Side-chain replacements in a minibinder against a bacterial S26 peptidase domain

This site on a bacterial peptidase S26 domain-containing protein presents two kinds of chemistry. A helix rich in leucine and phenylalanine offers nonpolar surface, while the neighbouring strands and loops expose backbone groups and charged side chains that need new partners when they lose water.

Target sequence: MPGSQPPEPIQPQIGQPPPQAALSDLLALFLFRRRHMRVDGFSMAPTLVPGDLVLITPRQAGATLPALGSIVVARHPDRPATRIIKRMADVQDGGLVLLGDNPGASTDSRQFGVVPSRLLIGEVTSVVR

Starting 63-residue minibinder: DDDDFYDEDGEWYDDTEGRANGYISRRRRKVMYRVYKSLARRNGLPVNLSQDEFMAEFKKAMQ

All structures and outcomes here come from computational prediction, and none from experiment. Each round makes replacements in the template, the best design so far, and is judged against it.

1. Y6D + E11Y is predicted to be advantageous and becomes the template. On the binder's strand, Tyr11 keeps the backbone hydrogen bond to target Arg38 but trades the glutamate's salt bridge for packing and a hydrogen bond with target Asp40. Removing a negative charge near that aspartate may help. In the first helix, Asp6 grazes target Thr82, where tyrosine had no steady partner. Either replacement could account for the gain.

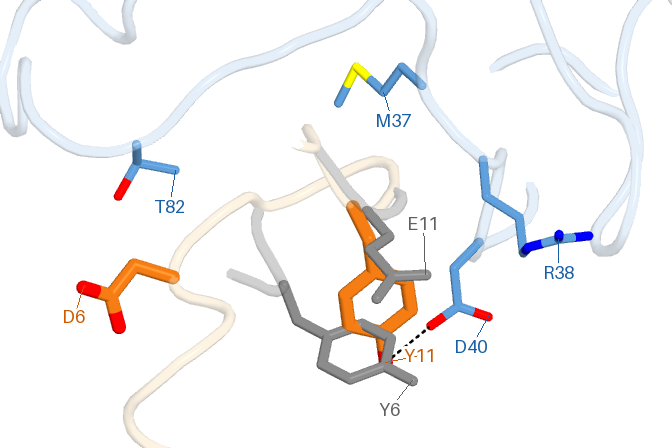
E11Y and Y6D beside target Arg38, Asp40 and Thr82, with old side chains gray, new ones orange and target residues blue. Here and below, any dashes link polar atoms that lie close in one sampled model; the text follows the consensus of the predictions, so the two can differ.

2. R19Y + R28G ranks far worse. Arg28, in the binder's third helix, hydrogen-bonds to the backbone of target Leu29 and Arg34 and lies against Leu29 and Phe32; glycine keeps none of this. In the second helix, Tyr19 only brushes target Phe32, which arginine packed against. Lost contacts and glycine's poor helix propensity are both plausible causes.

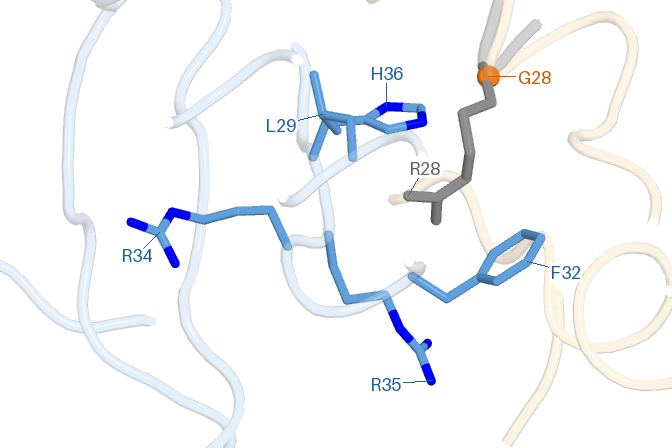
R28G near target Leu29, Phe32 and Arg34.

3. With Y11E + F58W, the modelled interaction gets weaker. Glu11 loses the hydrogen bonds to target Arg38 and Asp40. In the fourth helix, Trp58 adds target Leu23 to the Leu26, Leu27 and Phe30 that phenylalanine already covered, although binder Met62 leaves Leu27. The larger ring apparently does not compensate for a looser strand.

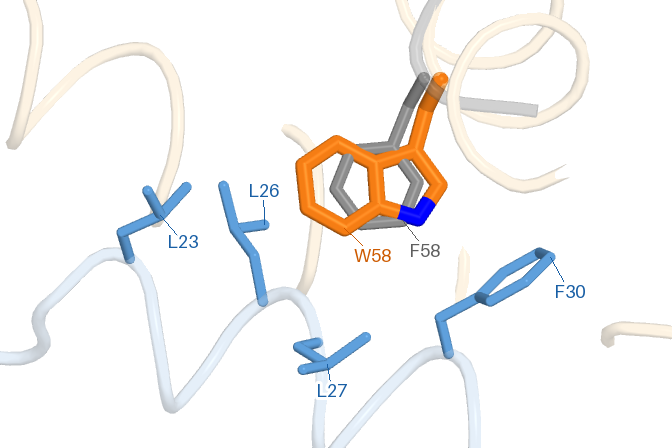
F58W among target Leu23, Leu26, Leu27 and Phe30.

4. E8A + R28P is predicted to be severely damaging, and the binder cannot be placed reliably. Alanine removes the loop carboxylate that paired with target Arg79. Proline removes the arginine's hydrogen-bonding side chain and may distort the third helix. Both explanations rest on the old contacts alone.

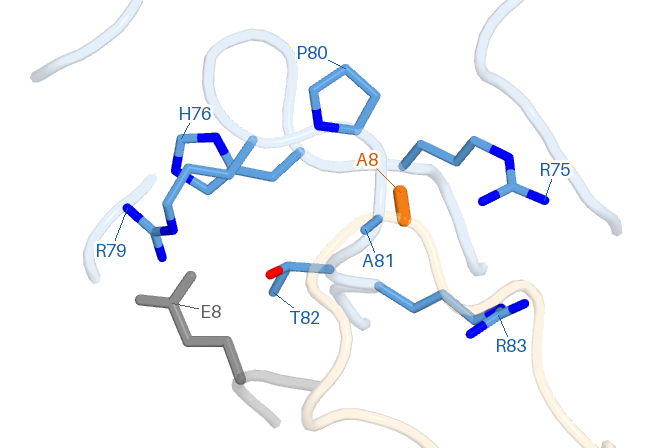
E8A overlaid on the template's pose, near target Arg79 and Arg83.

5. R28T + Y36H ranks better, and both replacements are carried forward. Thr28 gives up the arginine's bonds to the target backbone but still meets target Leu29 and gains a hydrogen bond to target His36. It also removes a positive charge near target Arg35, which may relieve repulsion. Binder position 36 only skims target Leu26 before and after, so the contacts point to threonine without isolating its effect.

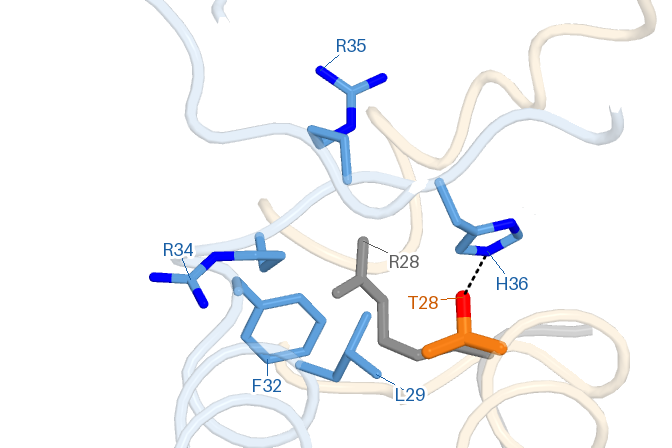
R28T beside target Leu29, Arg35 and His36.

6. W12Y + I24P makes the modelled interaction much stronger and gives the new template. Tyr12 occupies the tryptophan's pocket, formed by target Arg35, Met37, Ile56, Val73, Arg83 and Ile121, and adds a hydrogen bond to Arg35. Pro24 retains the isoleucine's contacts with target Phe30 and Phe32, and binder Tyr23 and Asp15 now join this patch. The added bond, a stiffer loop, or both could explain the gain.

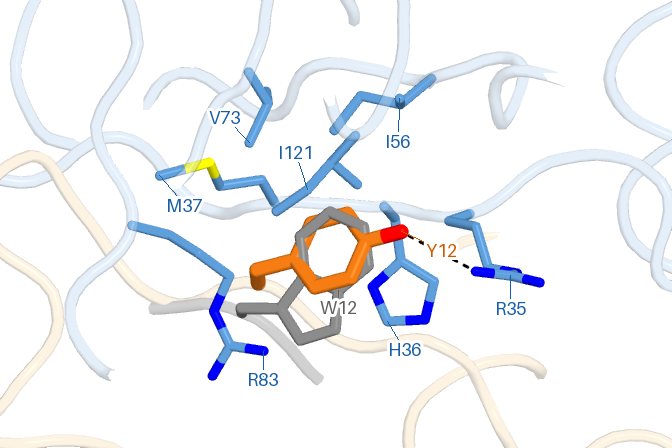
W12Y among target Arg35, Met37, Ile56, Val73, Arg83 and Ile121.

7. D15R + P24T ranks far below the template. Both loop positions lose their packing against target Phe32, and Thr24 scarcely reaches Phe30. Threonine is more polar and flexible than proline, which may suit these aromatic rings poorly, while Arg15 brings positive charge toward an arginine-rich site.

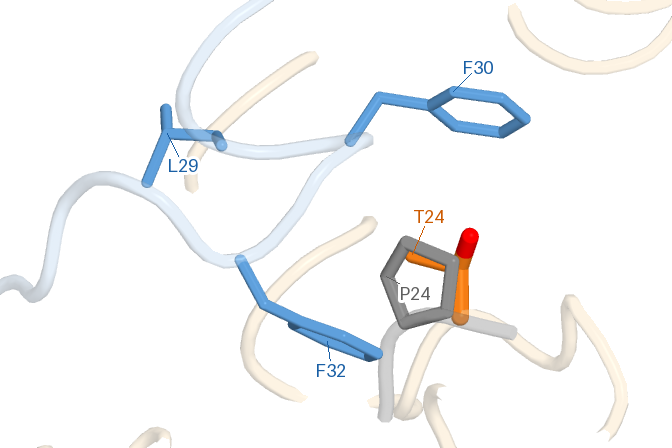
P24T near target Leu29, Phe30 and Phe32.

8. Y23V + T28K is predicted to be strongly damaging. Valine loses the contact between the loop tyrosine and target Phe30. Lys28 reaches the backbone of target Leu29 but abandons target His36. Less aromatic packing and the missing histidine bond may both contribute.

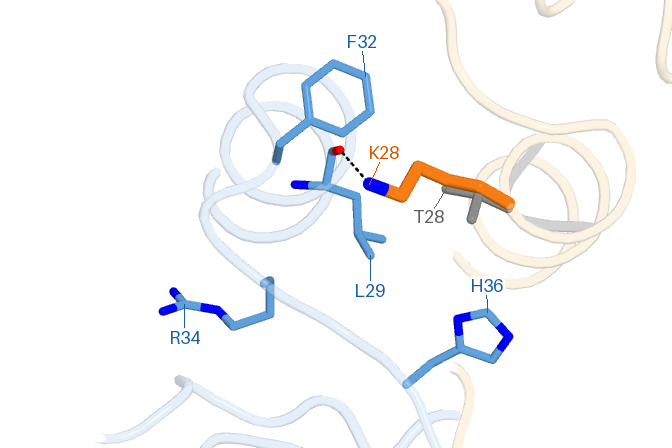
T28K beside target Leu29, Phe32 and His36.

9. Y11E + T28R, which restores two starting residues, ranks far worse. Glu11 regains its salt bridge to target Arg38 but loses Asp40. Arg28 again bonds to the target backbone, leaving target His36 and bringing its charge near Arg35. Here an added salt bridge appears not to repay the contacts given up.

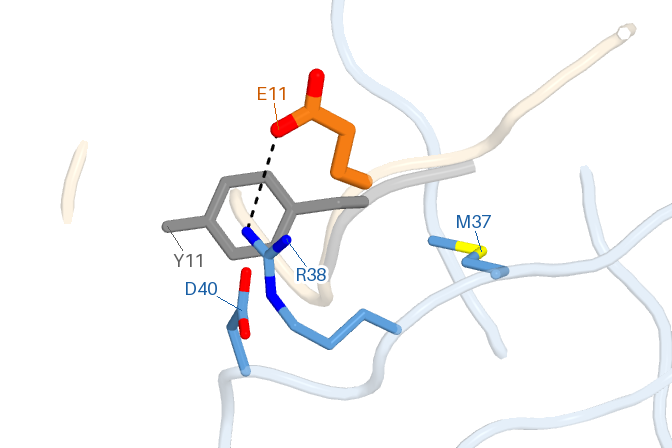
Y11E beside target Met37, Arg38 and Asp40.

10. P24I + L39I weakens the modelled interaction. The direct contacts do not explain this: position 24 still meets target Phe30 and Phe32, and position 39, in the third helix, still meets target Ala22. However, binder Tyr23 loses target Phe30 and binder Tyr12 loses its bond to target Arg35, consistent with proline helping to position other residues.

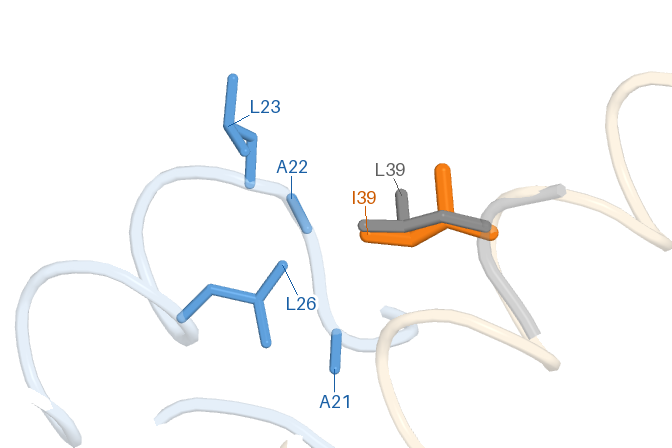
L39I near target Ala21, Ala22 and Leu26.

11. D6Q + R42N is predicted to be tolerated, with no clear gain, so the template stays. Gln6 loses the backbone hydrogen bond to target Thr82. In the third helix, the shorter Asn42 loses the bonds to target Gln20 and Ala21, while binder Arg41 gains one to the backbone of target Arg129. The lost bonds seem dispensable or readily offset.

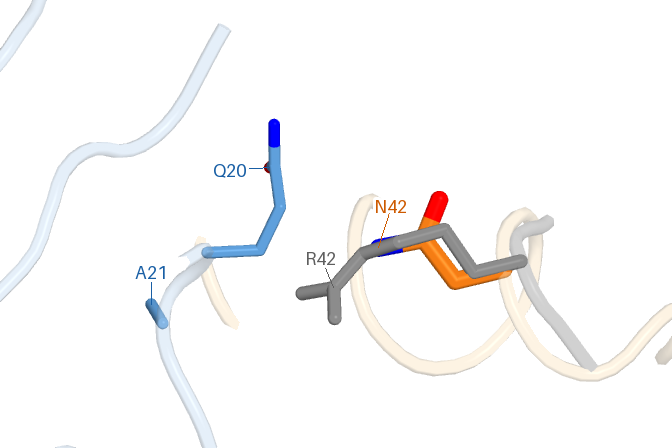
R42N beside target Gln20 and Ala21.

12. D9L + V35E ranks far worse and yields no dependable model of the complex. In the template, loop residue Asp9 forms a salt bridge with target Lys86 and hydrogen bonds with Asp40, Ser43 and Ile85, a network that leucine cannot fully reproduce. Glutamate puts a charge where Val35 rested on nonpolar target Ala21, Leu26 and Val128. Either mismatch might suffice.

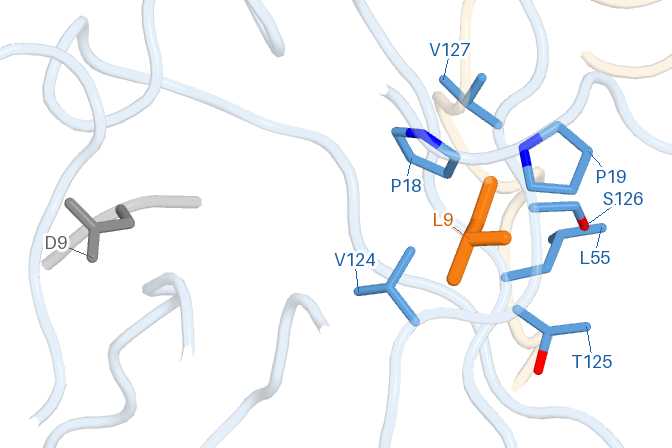
D9L overlaid on the template's pose, with target Pro18, Pro19, Leu55 and Val124 to Val127.

13. G10A + T28Y leaves the modelled interaction much weaker. Tyr28 spreads over target Leu29, Phe32 and His36 but lacks the threonine's hydrogen bond. Gly10 lay lightly along target Met37 to Asp40, whereas alanine presses against Ile85. Its methyl group may displace the adjacent binder loop, since Asp7 loses contacts with target Arg83.

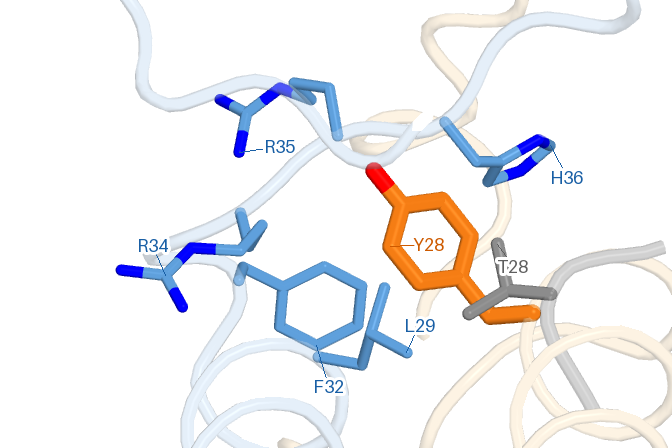
T28Y beside target Leu29, Phe32 and His36.

14. T28W + L39V is predicted to be highly damaging. Trp28 adds target Phe32 and a bond to the Leu29 backbone, but again the hydrogen bond to target His36 disappears. Val39 keeps target Ala22 and adds Leu23. Farther away, binder Asp7 loses its salt bridge to target Arg83, suggesting that the bulky ring may shift the binder.

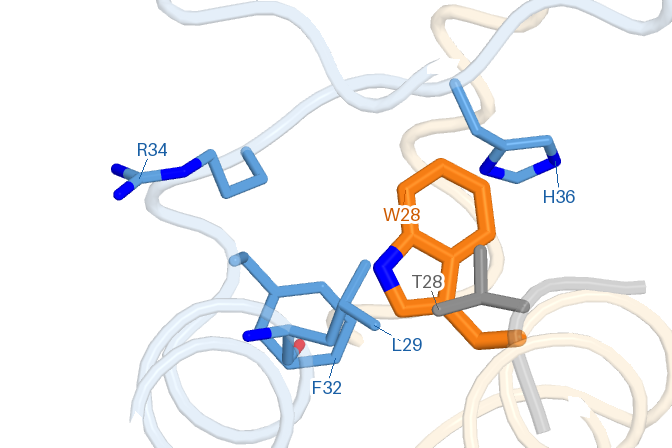
T28W beside target Leu29, Phe32 and His36.

15. M32W + V35L ranks much worse. Both replacements enlarge the third helix's nonpolar face. Met32 spanned target Leu26, Leu29 and Phe30, whereas tryptophan engages only Leu26, through packing and a hydrogen bond. Leu35 keeps the valine's partners and adds target Asp25. The extra bulk probably hinders close seating of the helices.

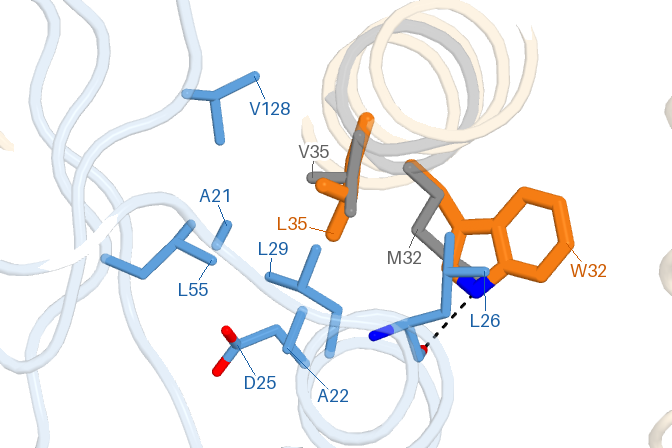
V35L and M32W near target Ala21, Asp25, Leu26, Leu29 and Val128.

16. D6H + D14Y leaves the modelled interaction essentially unchanged and is not retained. His6 preserves the backbone hydrogen bond to target Thr82, and Tyr14, in a loop, lies against target Arg35 as aspartate did. Neither contact appears to need a negative charge.

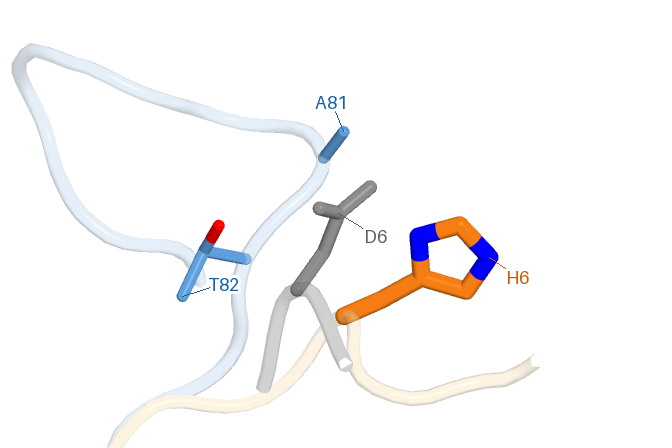
D6H beside target Ala81 and Thr82.

17. R19N + F58L ranks about level with the template, which is kept. Asn19 maintains contact with target Phe32 and removes a positive charge near Arg35. Leu58 loses the ring's packing against target Leu26 and Phe30, while binder Met62 picks up target Leu31. These effects may be small or may cancel.

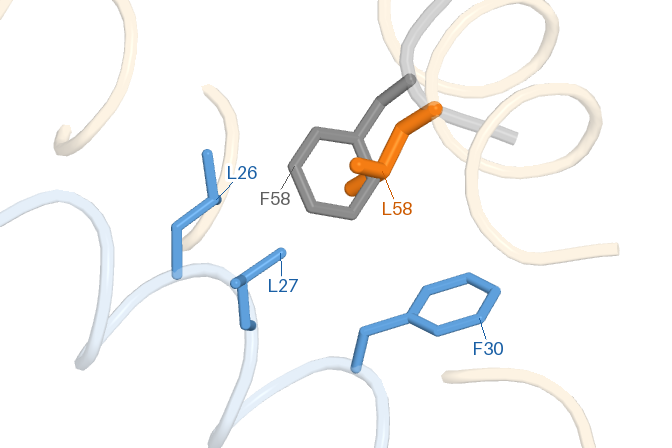
F58L near target Leu26, Leu27 and Phe30.

The best design overall comes from round 6 and carries Y6D + E11Y + W12Y + I24P + R28T + Y36H. It ranks far better than the starting design, and its interface is predicted with confidence.

Final sequence: DDDDFDDEDGYYYDDTEGRANGYPSRRTRKVMYRVHKSLARRNGLPVNLSQDEFMAEFKKAMQ

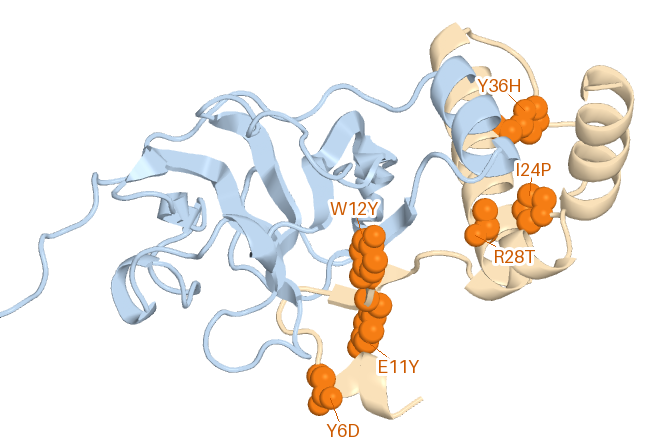
The final complex, with the target pale blue, the binder pale orange and side chains that differ from the start as orange spheres.

On the polar side of this target, the predictions favor an acidic loop followed by an aromatic strand. Binder Asp7, Glu8 and Asp9 pair with target Arg83, Arg79 and Lys86, respectively, and Gly10 leads into backbone pairing with target Arg38 and His36. Tyrosines at binder positions 11 and 12 combine packing with hydrogen bonds to target Asp40 and Arg35.

On the nonpolar side, they favor a close fit: binder Tyr23 and Pro24 at the patch of target Phe30 and Phe32, and flexible Met32 and compact Val35 against target Leu26. Between the two regions, binder position 28 does best with threonine, which is small, uncharged and hydrogen-bonded to target His36. Binder positions 6, 14, 19, 42 and 58 appear more permissive.

The predictions disfavor stripping charge from the acidic loop, placing glutamate at 11 or 35, enlarging 32 and 35 together, and putting glycine, proline, a long cation or a large aromatic ring at 28. Because every round changes two residues, each preference for a single position remains an inference.